The surface that the binder covers on this target, arf-GAP domain and FG repeat-containing protein 2-like from Clupeocephala, takes in a helix near the N terminus, a second helix, short strands and the adjoining loops. Arginines and a lysine lie across it, along with serines, threonines, a tyrosine and a methionine.

The target sequence is: MSNRKHRDNQEICARKVRELAQTGVNKHCFECNQPGVTYIDITVGCFVCTSCSGMLRGLNPPHRVKSISMTTFSQQEVEFLQNHGNEVNDRSTSSLHK

The starting design, a minibinder of 77 residues, is: GPPAFPPLTDEDARDMAGALSNRWLDENGIEEDNDEVFDIVLRTARREMARHPGMELEEMGRRVLRVARRALRRAFQ

Structure prediction before any mutation:
Amino acid sequence: MSNRKHRDNQEICARKVRELAQTGVNKHCFECNQPGVTYIDITVGCFVCTSCSGMLRGLNPPHRVKSISMTTFSQQEVEFLQNHGNEVNDRSTSSLHK
Amino acid sequence: GPPAFPPLTDEDARDMAGALSNRWLDENGIEEDNDEVFDIVLRTARREMARHPGMELEEMGRRVLRVARRALRRAFQ
Repeated sequence: MSNRKHRDNQEICARKVRELAQTGVNKHCFECNQPGVTYIDITVGCFVCTSCSGMLRGLNPPHRVKSISMTTFSQQEVEFLQNHGNEVNDRSTSSLHK
Repeated sequence: GPPAFPPLTDEDARDMAGALSNRWLDENGIEEDNDEVFDIVLRTARREMARHPGMELEEMGRRVLRVARRALRRAFQ
């Protein structure tokens, strides 16, 4: 596969993640409910704000979080997010507010 | 002042280097991937993350891109 096809796939995945972040309840942080999500908790498949992302990374064990704008995403990660999101995750699964 | 963020990991550096190297290649009209560009950005990310523990990831990304541009100019000019 040419290097161009690899970069095209990364761009497609990045666009899908950005679109998911704008969809419905994903637009509000799963952990604190503030509008404006900037990160993904890829451990559970939810969208969060910057402050909550830092707290999630500080858990024991820590969650894996990824910036929507500053990291790459695999197709497998996109599919995971498509099947999860803030609507699918129950509030009782909140990692910061149990 | 804002609280320090947990240290970024090497996995963060690799994901960031992927995104930022692609951004630099796009800015320079280069369509093909380039391992040397990726390696320069990755080394920059690793160094800057070590020098600035507790920096938030998106803030680090902006810093890494700025610093890496200087190194890339030296390597490709």

Plausible as they may be, all the structures and binding effects here are computed predictions, not measurements. We compare each variant with the parent sequence, meaning the best design so far, and every mutation is in the binder.

Q: Binder loop residue Ile30 hydrogen-bonds through its backbone to target Arg7. In what direction, if any, does I30D move binding?

A: Downward, by prediction. Asp30 makes no steady contact, and binder Asn22 and Glu31 also lose their hydrogen bonds to Arg7. Isoleucine may help shape the loop around that arginine.

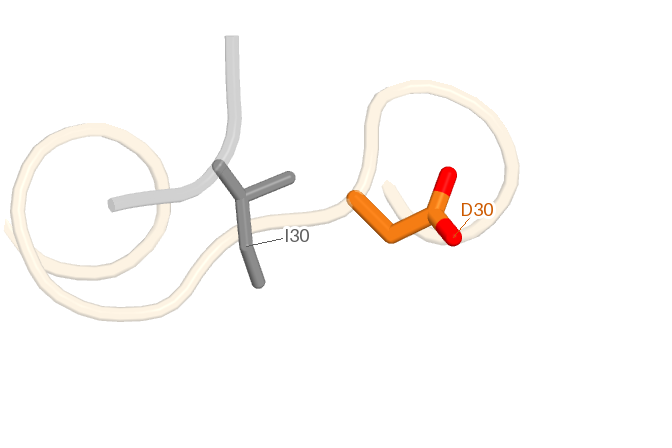
I30D, with the old binder laid onto the new pose, the old side chain gray and the new orange; target residues, blue in other close-ups, are too distant to draw. Only one of the repeated predictions is pictured each time, with dashes for its possible hydrogen bonds; the text goes by what most predictions agree on, which may be fewer bonds.

Q: Asp15, in the binder's first helix, forms salt bridges with target Arg64 and Lys66 and rests against Thr71. How does D15W compare with the parent sequence?

A: Its predicted affinity falls far short. No reliable bound arrangement emerges, plausibly because tryptophan removes the negative charge and adds bulk beside these basic residues.

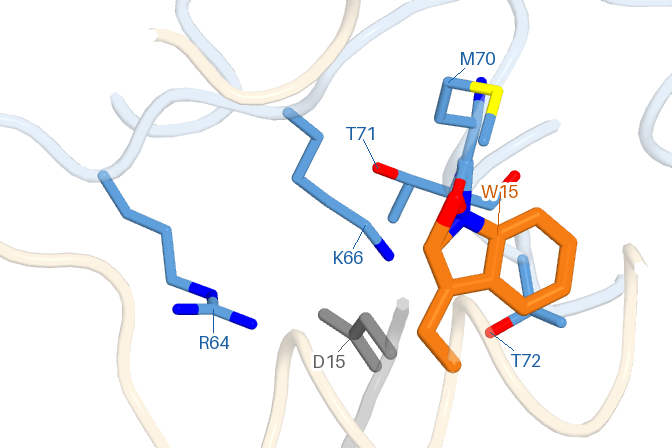
D15W with target Arg64, Lys66 and Thr71.

Q: Leu57, in the binder's third helix, sits against target Tyr39 and Thr71. Is L57K a stronger binder?

A: No, it is predicted to be much weaker, and it cannot be placed on the target with confidence. A positive charge is probably costly in a packed site so near target Lys66.

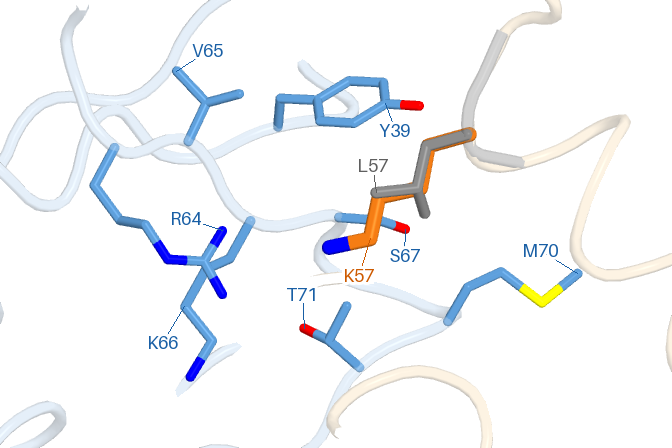
L57K laid onto the earlier design's pose, with target Tyr39, Lys66 and Thr71.

Q: Leu20, in the first helix, only grazes target Met70. What is the net effect of L20I?

A: A net loss in computed binding. Ile20 keeps no steady contact, though losing so faint a touch hardly explains the result.

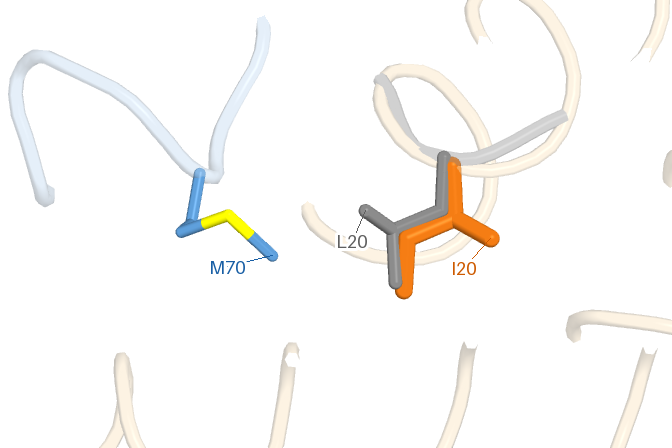
L20I with target Met70.

Q: Glu11, also in the first helix, lies against target Arg64 and forms a salt bridge with it. Which way, if any, does E11Y shift binding?

A: Downward, in the prediction. Tyr11 merely brushes Arg64, and binder Asn22 loses its hydrogen bonds to target Arg7. The neutral ring seems a poor substitute for a charge pair.

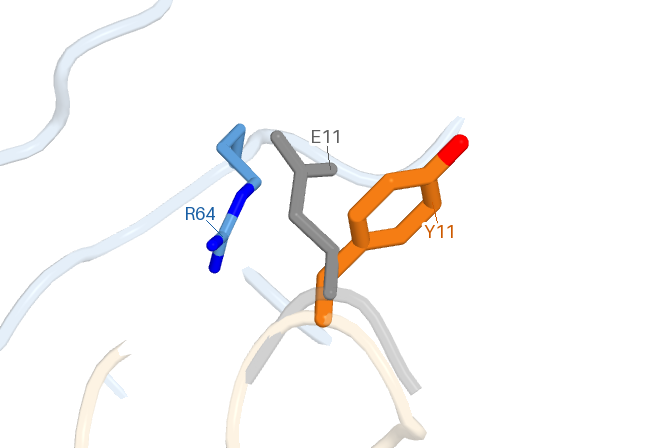
E11Y with target Arg64.

Q: Gly18, further along that helix, is in faint contact with target Thr72. How does G18F measure up to the parent sequence?

A: It falls short in modelled affinity. Phe18 packs against Thr72, while binder Asp33 trades packing for a salt bridge with target Arg7. Binder Asn22 loses its hydrogen bonds to that arginine, suggesting that the ring fits at its neighbors' expense.

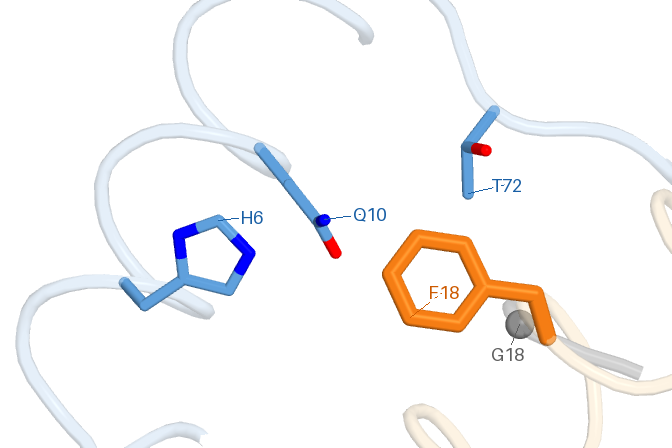
G18F with target His6, Gln10 and Thr72.

Q: Glu56, in the loop before the third helix, hydrogen-bonds to target Tyr39 and packs against it and Thr50. Does E56Q bind more strongly?

A: No, the prediction is weaker binding. Gln56 only skims target Tyr39, Thr50 and Ser53. Nearby, binder Phe5 loses its packing with Thr50, and Leu57 replaces Glu58 in packing against target Ser67. Since glutamine is similar in size, the charged carboxylate is likely what matters.

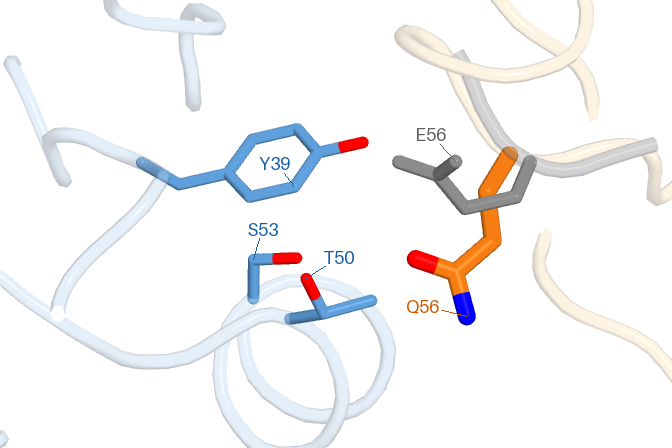
E56Q with target Tyr39, Thr50 and Ser53.

Q: Glu58, in the third helix, lies against target Tyr39, Ser67 and Met70. Its side chain hydrogen-bonds to Ser67 and Ser69, and its backbone to Tyr39. What does E58M do on balance?

A: It gives a net loss in predicted binding. Met58 keeps the backbone bond and the packing with Tyr39 and Met70, so the missing serine contacts are the likely cost.

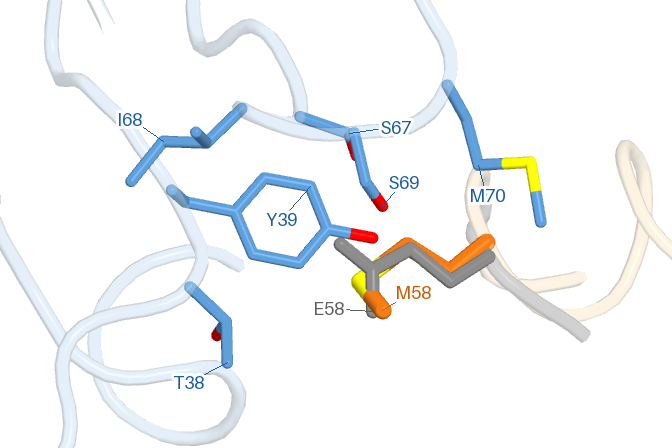
E58M with target Tyr39, Ser67, Ser69 and Met70.

Q: E58Y puts an aromatic ring in place of that same glutamate. In what direction, if any, does binding move?

A: Sharply downward, as computed. No dependable pose is found. Tyrosine lacks the carboxylate and may also be too large for the site.

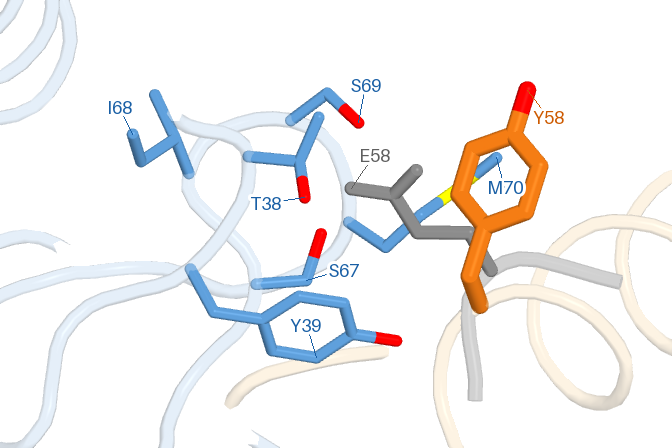
E58Y with target Tyr39, Ser67, Ser69 and Met70.

Q: E58V replaces the glutamate with a small, branched side chain. How does it compare with the parent sequence?

A: Its expected affinity falls short, and its position on the target is uncertain. Valine's side chain cannot hydrogen-bond to the serines, which suggests that small size alone is not enough.

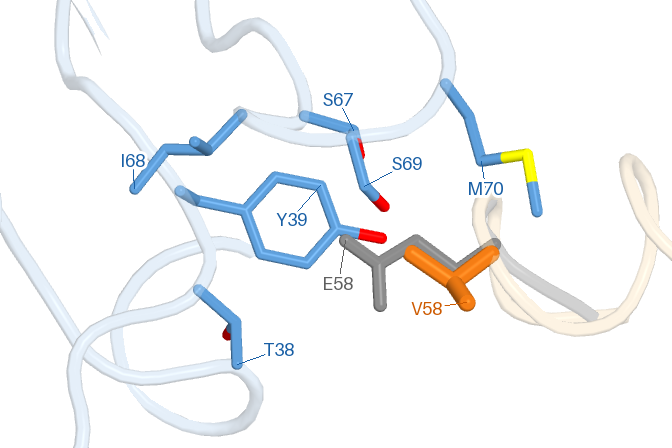
E58V with target Tyr39, Ser67, Ser69 and Met70.

Q: Pro6, in the binder's opening loop, rests on target Gly54 and Arg57, and its backbone hydrogen-bonds to Arg57. Is P6D a stronger binder?

A: No, it is predicted to be about equivalent, and it is not carried forward. Asp6 keeps the backbone bond but loses the packing. Binder Phe5 also lets go of target Thr50, and binder Glu58 of target Ser69. The backbone may matter more here than the side chain.

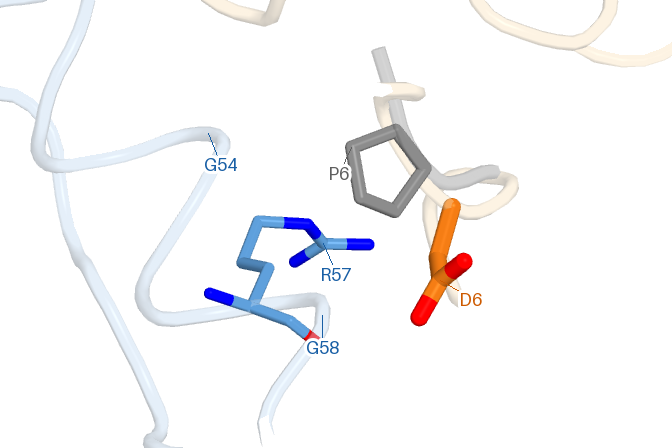
P6D with target Gly54, Arg57 and Gly58.

Q: Binder loop residue Asp33 lies against target Asn3 and Arg7, with a backbone hydrogen bond to Asn3. What is the net effect of D33L?

A: A net loss in modelled binding. Leu33 retains the packing but not the hydrogen bond, while binder Leu57 gains contact with target Ser67. Aspartate may better suit this loop and its polar surroundings.

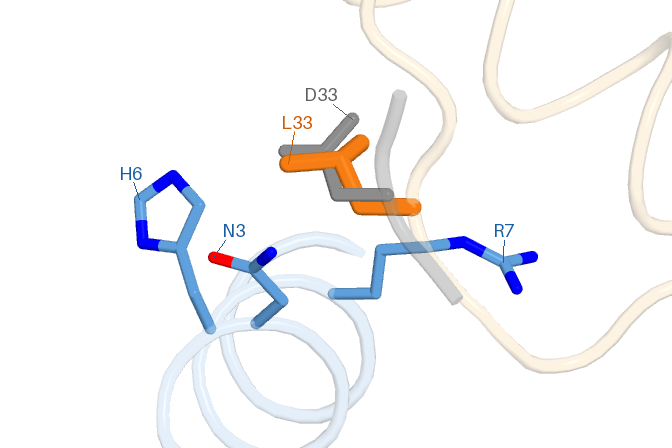
D33L with target Asn3, His6 and Arg7.

Q: Arg62, in the third helix, just reaches target Met70. Which way, if any, does R62Y move binding?

A: Predicted binding stays about where it is, and the parent sequence is kept. Tyr62 does pack against Met70, but the added contact apparently brings little.

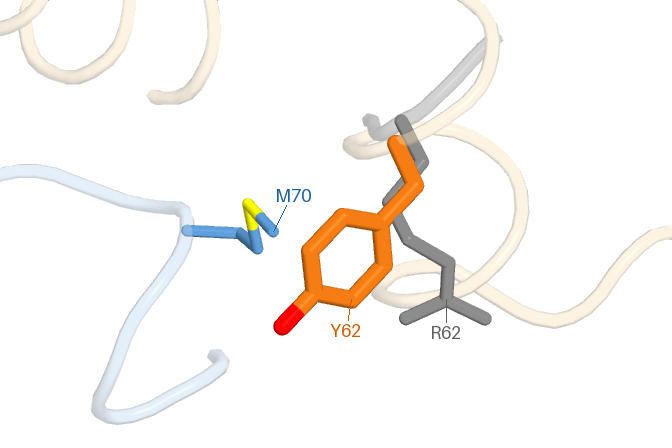
R62Y with target Met70.

Q: Asp26, in the first helix, forms a salt bridge with target Arg7. Where does D26L stand against the parent sequence?

A: Below it in predicted affinity, with no trustworthy bound pose. Leucine cannot pair with the arginine's charge, which probably loosens this end of the interface.

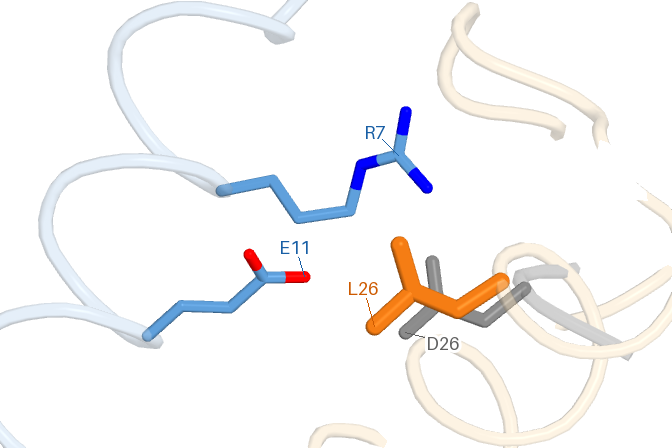
D26L with target Arg7 and Glu11.

Q: Recall that binder Leu57 sits against target Tyr39 and Thr71. Is L57M a stronger binder?

A: Yes, it is predicted to be stronger, and it becomes the parent sequence. Met57 packs against target Tyr39, Lys66 and Ser67 and no longer Thr71, while binder Phe5 loses its packing with target Thr50. Methionine is long and flexible like lysine but uncharged, which may let it settle along the target's strand.

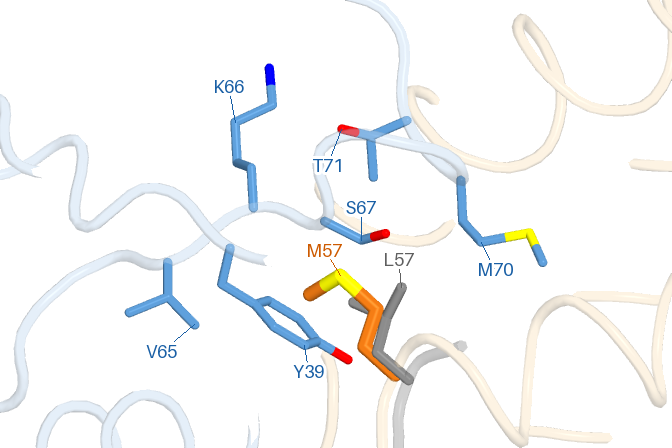
L57M with target Tyr39, Lys66, Ser67 and Thr71.

Q: With Met57 in place, binder Glu56 still hydrogen-bonds to target Tyr39 and packs against it and Thr50. What is the overall effect of E56L?

A: A net loss in computed binding. Leu56 makes only glancing contacts. Met57 picks up target Thr71, but binder Ala19, Asp33 and Glu58 lose interactions with target Met70, Asn3 and Ser67, respectively. As with glutamine, removing the carboxylate seems to weaken the hold on Tyr39.

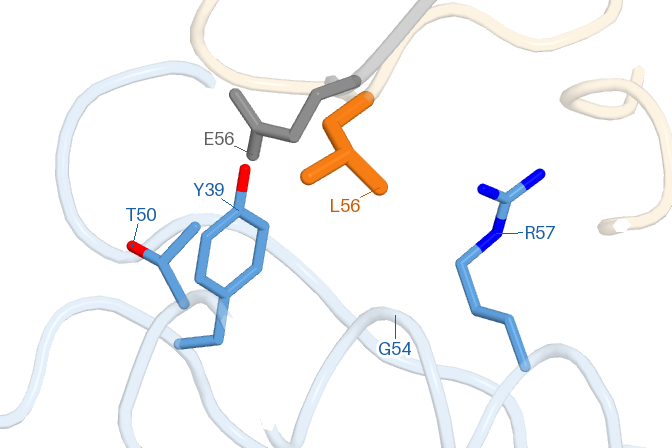
E56L with target Tyr39, Thr50, Gly54 and Arg57.

Q: In this parent sequence, binder Glu58 packs against target Tyr39, Ser67 and Met70, bonding to Ser67 by its side chain and Tyr39 by its backbone. In what direction, if any, does E58D move binding?

A: Upward, by prediction, and the mutation is kept. Asp58 preserves those hydrogen bonds, adds a side-chain bond to Tyr39, and packs against Tyr39 and Met70. Binder Phe5 and Pro6 gain packing with target Thr50 and Gly54, while Met57 loses it with Lys66. Unlike methionine, tyrosine or valine, aspartate retains the carboxylate, and its shorter reach seems to place that group better.

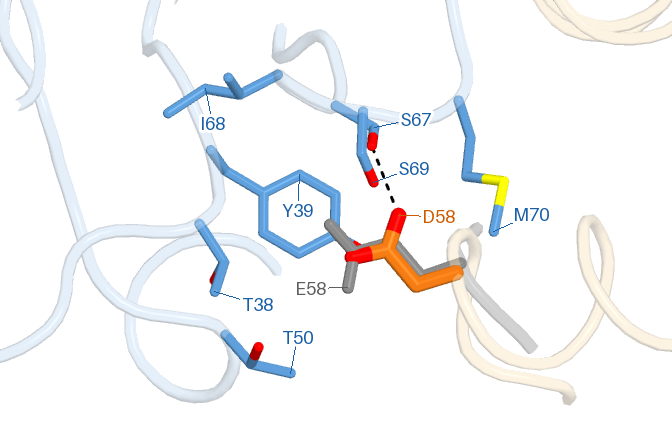
E58D with target Tyr39, Thr50, Ser67 and Met70.

The best design overall is L57M/E58D, predicted to bind far better than the starting design, with a confidently modelled interface.

Its sequence is: GPPAFPPLTDEDARDMAGALSNRWLDENGIEEDNDEVFDIVLRTARREMARHPGMEMDEMGRRVLRVARRALRRAFQ

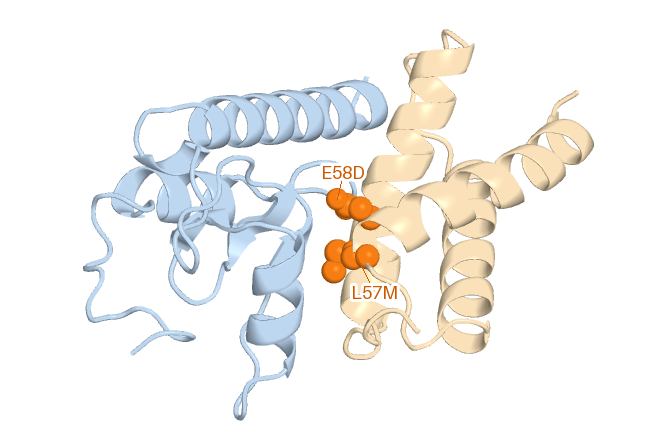
The whole final complex, with the target pale blue, the binder pale orange and the L57M/E58D side chains as orange spheres.

So what does this target want from a binder? Around target Tyr39 and Ser67, the predictions favor an uncharged, flexible side chain between acidic ones: binder Glu56, Met57 and Asp58. They disfavor lysine at 57 and the loss of either flanking carboxylate, especially to a bulky tyrosine at 58.

At the target's basic residues, the predictions favor acidic partners: binder Glu11 for Arg64, Asp15 for Lys66 and Asp26 for Arg7. They also favor keeping binder Ile30 and Asp33 in the loop beside Arg7, and Gly18 and Leu20 in the first helix, while positions 6 and 62 tolerate the mutations tried. Avoid trading an interface acid for a hydrophobic residue, or adding a ring simply to gain contact, since neither improves predicted binding anywhere it is tried.